# Nanobody mutations at the surface of a DUF306 protein

The site on the DUF306 domain-containing protein of Sphingomonas pseudosanguinis posed a problem of mixed chemistry. Its strands and loops placed nonpolar side chains among charged groups and backbone amides, which are costly to bury without partners. Structures and binding outcomes alike were predicted in silico rather than measured.

Target sequence: MKCKLLLLCLLASCGSQEREVWTSVAMDGRRRSGFEIVTQDGQIVAGFDGCNRWAVSAQKDMINTELEECASDPLRAAYWALVRDGGAKPVRQERQLLLRRSGHQGIFIPKQ

Starting nanobody (VHH): QVQLVESGGGLVQAGGSLRLSCTASGYTSRIAAMAWYRQAPGKERELVAAINRGGIANYADSVKGRFTISRDNTKNTVSLQMDSLKPEDTAVYYCNAARFRRGSYEFTTFWGQGTQVTVSS

The predicted pose of the binder on its target:
């Protein structure tokens, strides 16, 4: 269902479907917390790469992201491999959300 | 809390060029994207070009190859270079900025007051 026309022009539209926020528990087989993804209608629409928030624009034609300086984190590249360009198709298994793409994997749980 | 001020509009002959500029002031941290929209008389406002903080740009099909959006993050300024202008480009052009709401994945947006671009044949 299409989000109604608000003052939002570059943001992911607020839709009739609730957004769900997930936080990481593992990345590429290693315990890692602090990454986030946001899903809506089975699609990854926003997230947090441990440093910067990002979201798909309202027209879904670009990603809007913060650009704060980030501490080194070797798993940030794995995170982006899972979420960029429309992202991996999320697979829900019980209370977990699983992402796999391009040799990378992530396990997420609901953020409370 | 964010003020956007446009400049650079005016009257130009078809085939000519204009450069629009927009500067954000006030609370500008976490501005994630800036854009230009336009609205011609009797039409709805439409996206012309957008650019994120990292410099990735997107354009409406009707302006690809003729317009170039650029951003100076140190000055919180977005510019739109408009070349090969056509009478159909005549509109009020609006600057827009999107900032993440604190603690959230939602954006707040801000609009400028607009600058008139008129392309004569």

Residues were numbered sequentially along each chain, without an antibody scheme. Each mutant was made from, and compared with, the best design so far, termed the baseline.

1. Binder Arg53 to Tyr in CDR2, with Tyr105 to Leu in CDR3, underperformed in silico. Binder Arg53 had rested against target Leu67, while Tyr105 had hydrogen-bonded to target Glu36 and covered target Val38, Ala46, Gly47 and Arg53. Leucine could not supply that bond, but the mutant's placement was too uncertain to assign new contacts.

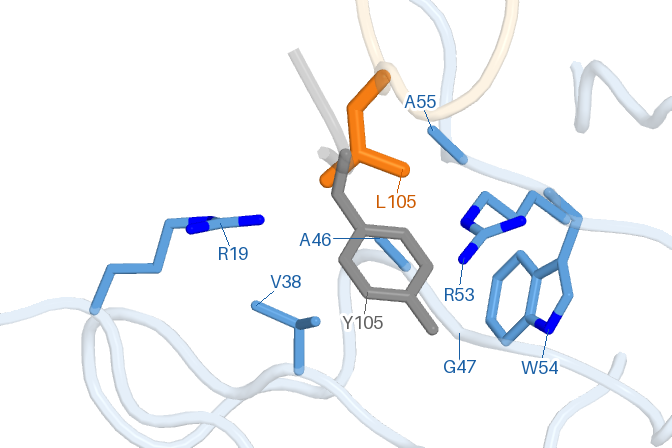
Tyr105 to Leu, with the old side chain gray, the new one orange, and target residues including Val38 and Ala46 blue. These views use one predicted model apiece and draw its polar contacts as dashes; some don't hold up in repeat predictions, and the text doesn't count them.

2. Ala33 to Ser in CDR1 and Glu106 to Asp in CDR3 together outperformed the baseline in silico and were carried forward. Serine kept alanine's contact with target Asn64 and added a hydrogen bond to the target Ile63 backbone, while the shorter acid preserved the salt bridge to target Arg19. The binder also shifted, gaining packing and losing hydrogen bonds elsewhere, so neither mutation could be credited alone.

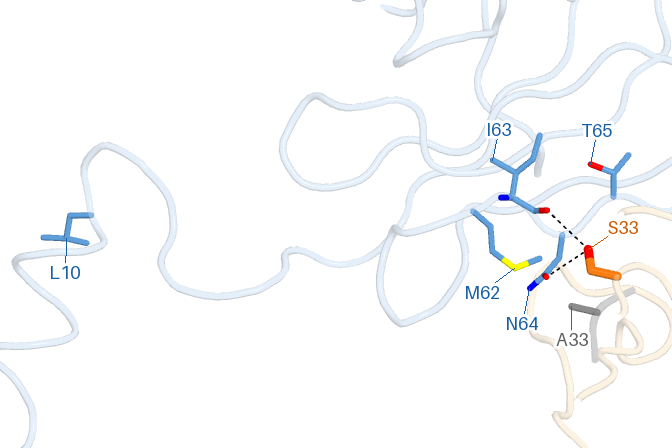
Ala33 to Ser beside target Ile63 and Asn64.

3. Phe100 to Arg and Asp106 to Leu, both in CDR3, underperformed severely in silico, with no reliable binding geometry. Phe100 had lain against target Arg53, Trp54, Ala55 and Asn64 through Glu66. Losing that ring, the salt bridge from Asp106 to target Arg19, or both probably explained the result.

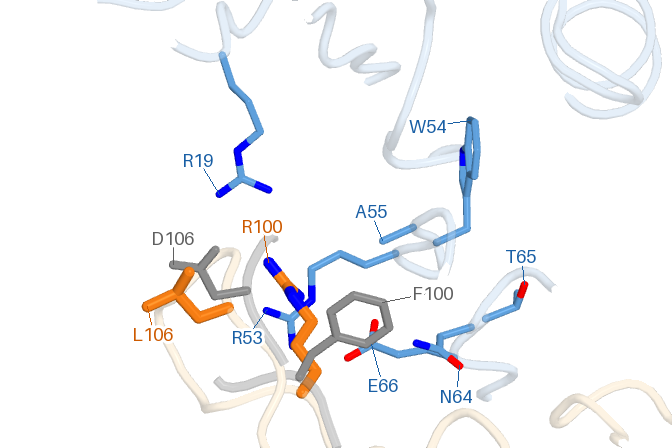
Phe100 to Arg and Asp106 to Leu, overlaid on the baseline pose near target Arg19, Arg53 and Trp54.

4. Combining Ser33 to Gln with Tyr105 to Phe gave a mutant that underperformed in silico and could not be placed reliably. Both mutations removed hydroxyls, so the hydrogen bonds to the target's Ile63 backbone and Glu36 may have been lost.

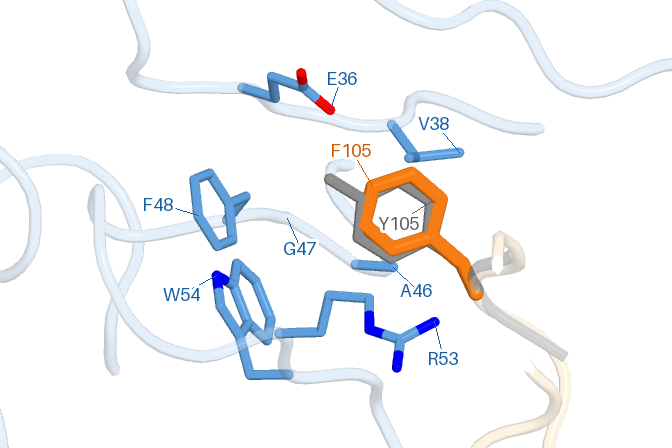
Tyr105 to Phe beside target Glu36, Val38 and Phe48.

5. Tyr105 to Arg alone underperformed by a wide margin in silico. Although arginine could in principle pair with target Glu36, no dependable pose emerged. A flexible cation was probably a poor substitute for a ring lying over target Val38, Ala46, Gly47 and Phe48, next to target Arg53.

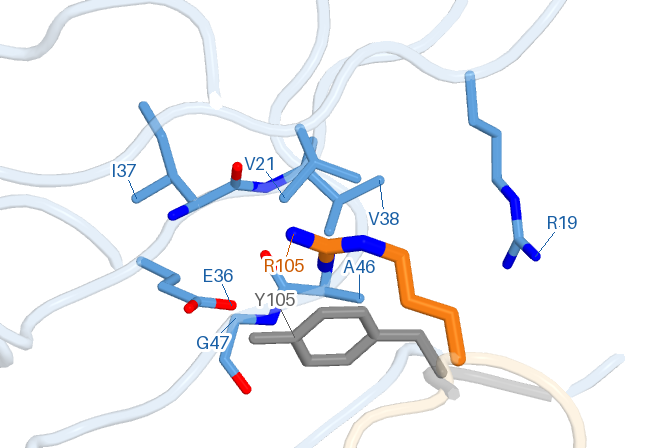
Tyr105 to Arg, overlaid on the baseline pose near target Glu36 and Val38.

6. With Tyr105 to Met, the binder greatly underperformed in silico, and its position was unresolved. Methionine is nonpolar but has neither ring nor hydroxyl, suggesting that hydrophobicity alone did not satisfy the patch around target Val38 and Glu36.

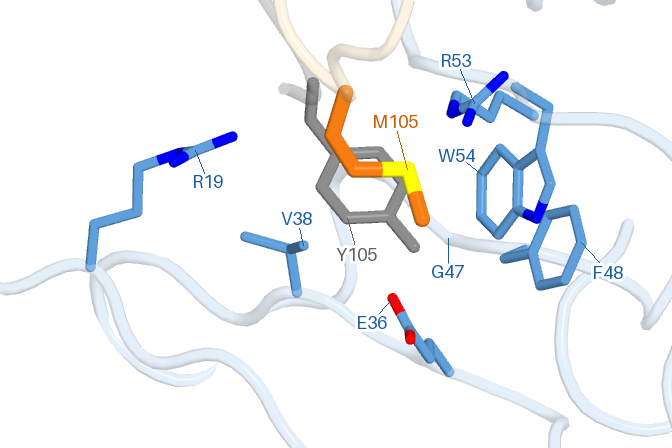
Tyr105 to Met beside target Glu36, Val38 and Gly47.

7. A mutant carrying Ala32 to Asn, Gly54 to Ser, Gly103 to Thr and Ser104 to Lys underperformed in silico. Ala32 had contacted target Asn64 and Thr65, Ser104 had made a backbone hydrogen bond to target Arg53, and both glycines had been peripheral. Every mutation added bulk, but without a trustworthy pose the cause remained unclear.

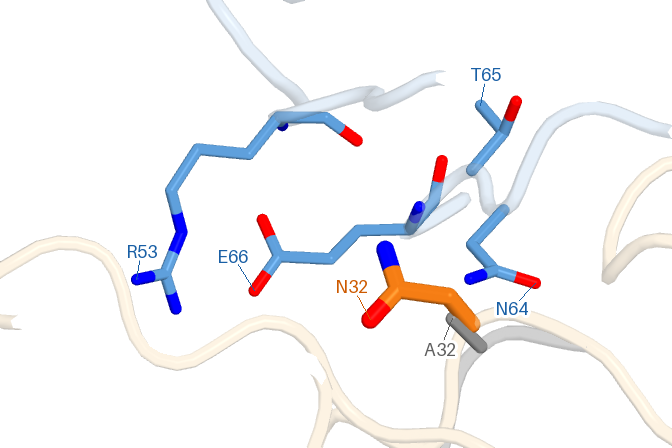
Ala32 to Asn, overlaid on the baseline pose near target Asn64 and Thr65.

8. Ser29 to Phe, Arg102 to Gly, Gly103 to Asp and Phe107 to Leu jointly outperformed the baseline in silico and were retained. Arg102 had only grazed target Arg53, whereas Gly102 formed a backbone hydrogen bond to it. With Asp103 also nearby, CDR3 may have better suited that positive charge. Leu107 kept the contact with target Ala55 and exchanged target Ser57 for Ile63, while position 29 made no lasting contact before or after. The individual contributions were not separable.

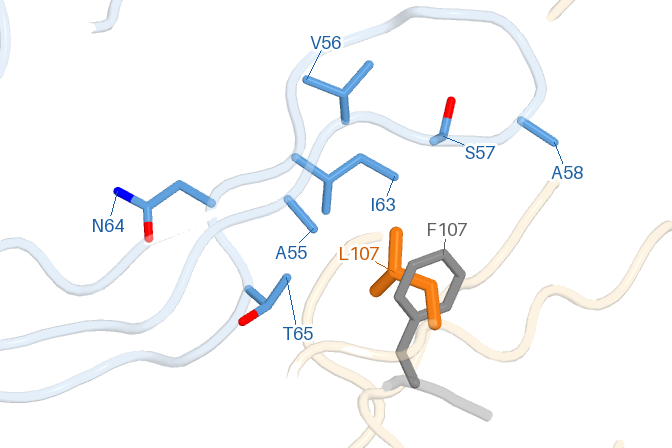
Phe107 to Leu beside target Ala55, Ser57 and Ile63.

9. Together, Gly54 to Tyr, Phe100 to Tyr, Asp103 to Gly and Leu107 to Met underperformed heavily in silico, yielding no credible pose. Phe100 had covered target Arg53 through Ala55, and Leu107 target Ala55 and Ile63. An added hydroxyl or a more flexible chain might have disturbed this packing, although the other mutations could also have been responsible.

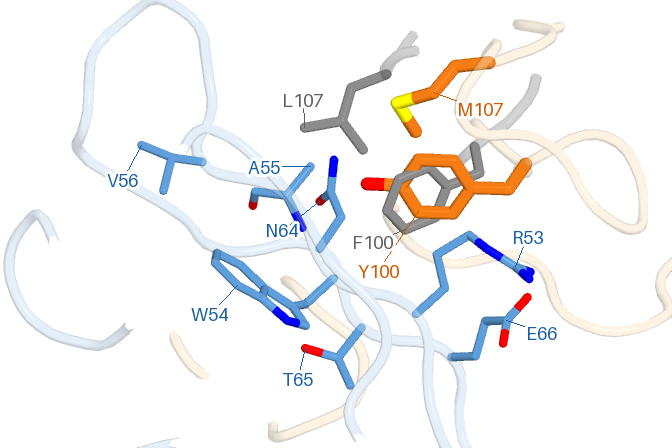
Phe100 to Tyr and Leu107 to Met near target Arg53, Trp54 and Ala55.

10. Pairing binder Arg53 to Ile with Tyr105 to Asn produced a mutant that underperformed sharply in silico and lacked a reliable placement. The arginine had only brushed target Leu67, so the likelier cause was that asparagine was too small and polar to replace tyrosine over target Val38 and Ala46.

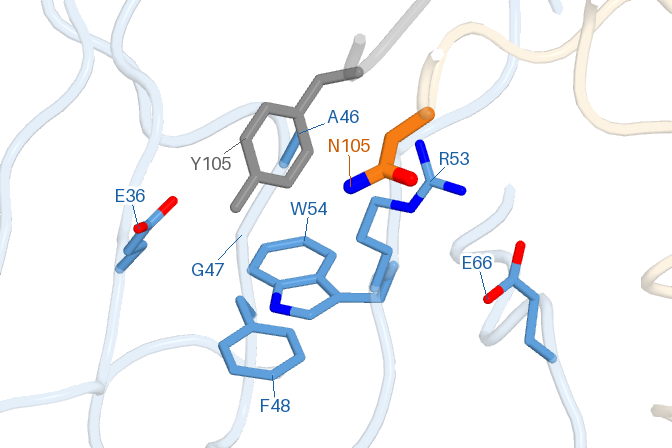
Tyr105 to Asn, overlaid on the baseline pose near target Glu36 and Ala46.

11. Ala32 to Pro in CDR1 with Gly54 to Leu in CDR2 underperformed in silico. Leucine turned a marginal contact with target Leu67 into packing, but proline only skimmed target Glu66, against which alanine had rested. Framework Tyr37 also lost its hydrogen bond to target Asp61. These losses may have outweighed the gains, which included new contacts by binder Tyr105.

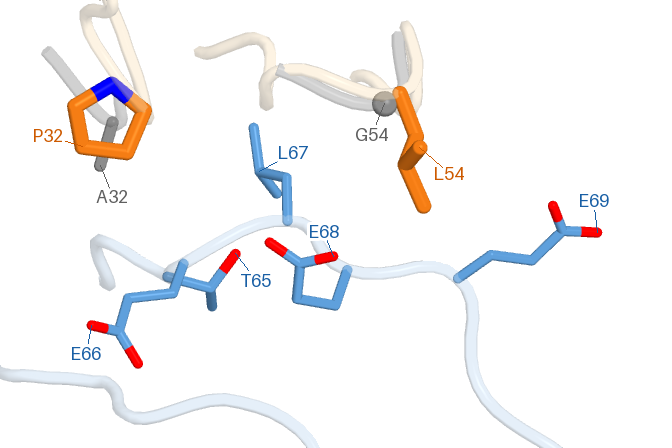
Ala32 to Pro and Gly54 to Leu beside target Thr65, Glu66 and Leu67.

12. The mutant with Gly54 to Val and Tyr105 to Val greatly underperformed in silico, and its contacts could not be established. Gly54 had scarcely reached target Leu67. At position 105, valine probably could neither span tyrosine's patch nor engage target Glu36.

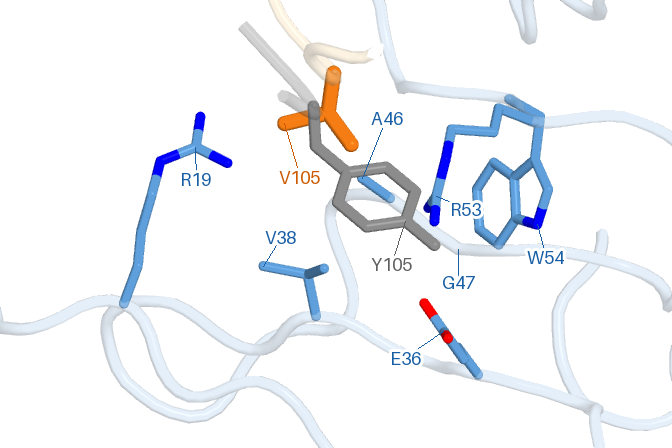
Tyr105 to Val beside target Glu36, Val38 and Ala46.

13. Ser33 to Tyr, Gly54 to Ala, Phe100 to Tyr and Tyr105 to Leu underperformed severely in silico, leaving the pose uncertain. Ser33 and Gly54 had touched the target only lightly, whereas both aromatic residues had packed against target Arg53. Leu105 had accompanied a smaller decline in mutant 1, so the other mutations or the changed baseline probably contributed.

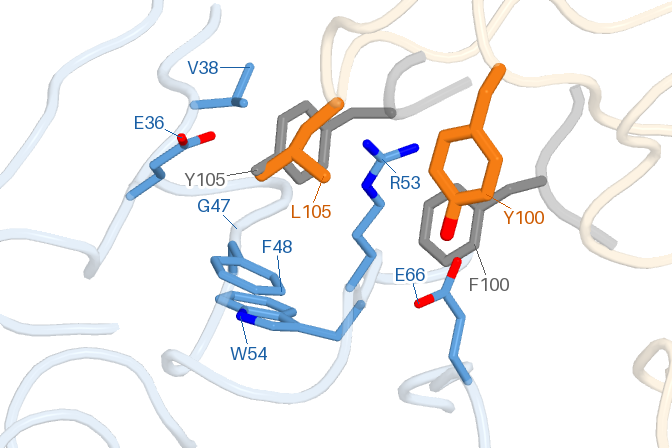
Tyr105 to Leu and Phe100 to Tyr near target Glu36, Arg53 and Trp54.

14. Ala98 to Gly plus Asp106 to Tyr underperformed by a large margin in silico, with no dependable geometry. Ala98 had made little contact with target Ile63, but Asp106 had paired with target Arg19. Loss of that charge was a plausible cause, as in mutant 3, although glycine might also have loosened CDR3.

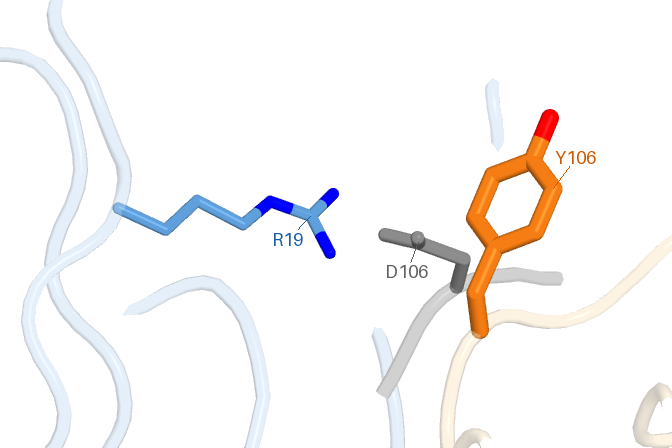
Asp106 to Tyr, overlaid on the baseline pose near target Arg19.

15. On its own, Leu107 to Arg underperformed heavily in silico. Leucine had sat against target Ala55 and Ile63, nonpolar residues that probably offered little compensation for burying a charge. The mutant could not be positioned with confidence.

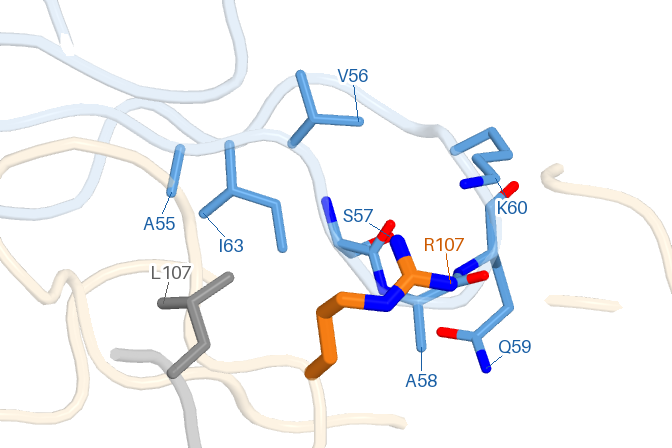
Leu107 to Arg, overlaid on the baseline pose near target Ala55 and Ile63.

16. Binder Asn52 to Ile alone greatly outperformed the baseline in silico and was carried forward. This CDR2 asparagine had contacted target Asn64, whereas isoleucine lay against target Ile63 and Thr65, whose aliphatic groups plausibly suited a branched hydrocarbon. Binder Arg30 also gained hydrogen bonds to target Asn52 and the target Cys51 backbone, so part of the predicted benefit may have been indirect.

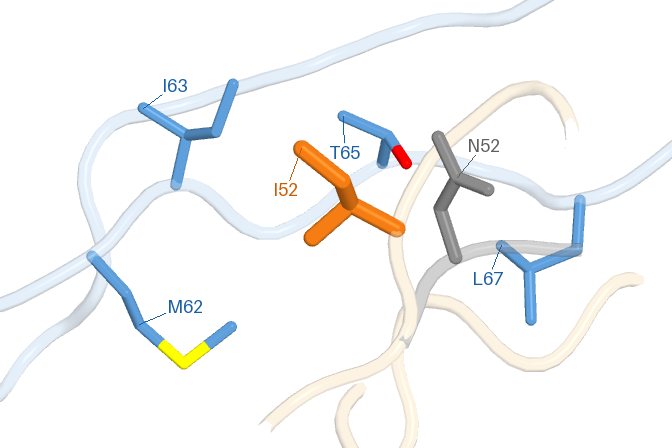
Asn52 to Ile near target Ile63 and Thr65, with the old binder overlaid on the new pose.

17. Changing binder Arg53 to Leu gave a mutant that underperformed in silico. The backbone hydrogen bond to target Thr65 and the contact with target Trp80 survived, but packing against Thr65 disappeared. Arginine's longer chain apparently covered both residues better.

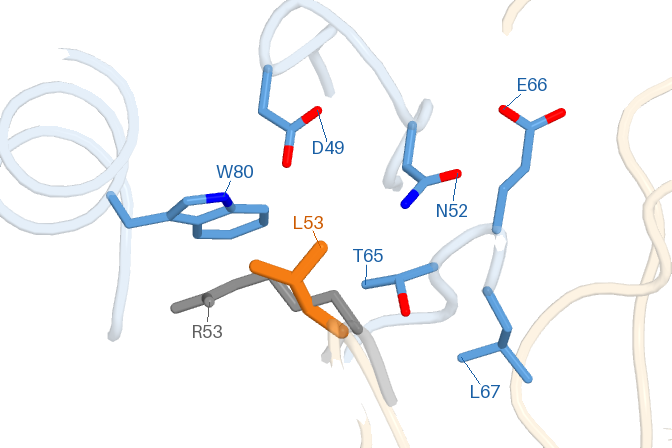
Binder Arg53 to Leu beside target Thr65 and Trp80.

18. Ile31 to Trp and Ala35 to Glu, both in CDR1, underperformed sharply in silico. Neither position made much target contact before or after. However, binder Ser33 lost its hydrogen bonds to the target Thr65 backbone, and binder Ala32 traded packing against Thr65 for a backbone bond. The added bulk or charge may have displaced the loop.

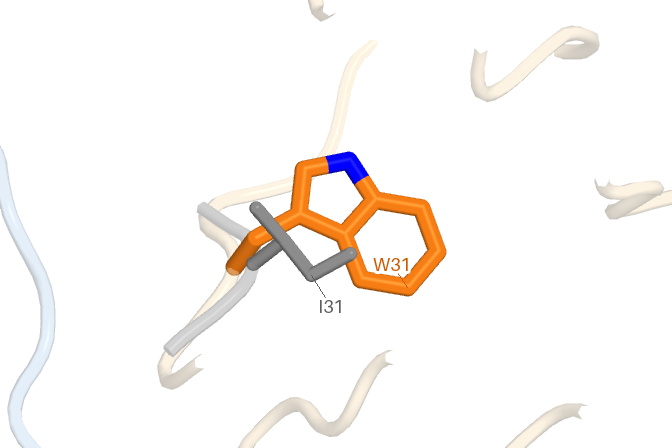
Ile31 to Trp, with no target residue near enough to be drawn.

The best design overall was mutant 16, which far outperformed the starting nanobody in silico and had a confidently predicted interface. It carried Ser29 to Phe, Ala33 to Ser, Asn52 to Ile, Arg102 to Gly, Gly103 to Asp, Glu106 to Asp and Phe107 to Leu.

Final sequence: QVQLVESGGGLVQAGGSLRLSCTASGYTFRIASMAWYRQAPGKERELVAAIIRGGIANYADSVKGRFTISRDNTKNTVSLQMDSLKPEDTAVYYCNAARFRGDSYDLTTFWGQGTQVTVSS

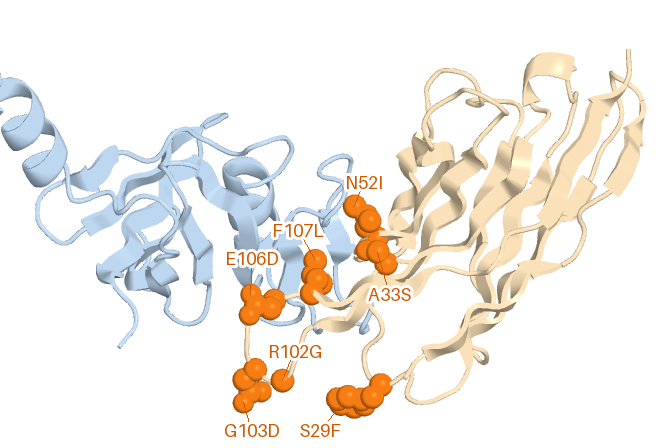
The final complex, with the target pale blue, the binder pale orange, and side chains that differ from the start as orange spheres.

In CDR3, the predictions favored tyrosine at binder position 105, with its ring over target Val38, Ala46 and Gly47 and a hydrogen bond to target Glu36. They also favored a nonpolar residue such as leucine at 107, against target Ala55. Combined mutations gave less direct support for phenylalanine at 100, over target Arg53 through Ala55, and for an acid at 106, facing target Arg19.

Along target Ile63 through Thr65, the preferred binder had isoleucine at 52, the clearest individual gain, and arginine rather than leucine at 53. It also kept small residues at 32 and 33, with Ser33 bonding to the target backbone. Binder Arg30 formed a salt bridge with target Glu66, and framework Tyr37 and Leu47 extended the interface around target Asp61. The predictions disfavored replacing Tyr105 or placing arginine at 107 and, more tentatively, removing the acid at 106 or adding bulk to binder positions 31 through 33 and 35.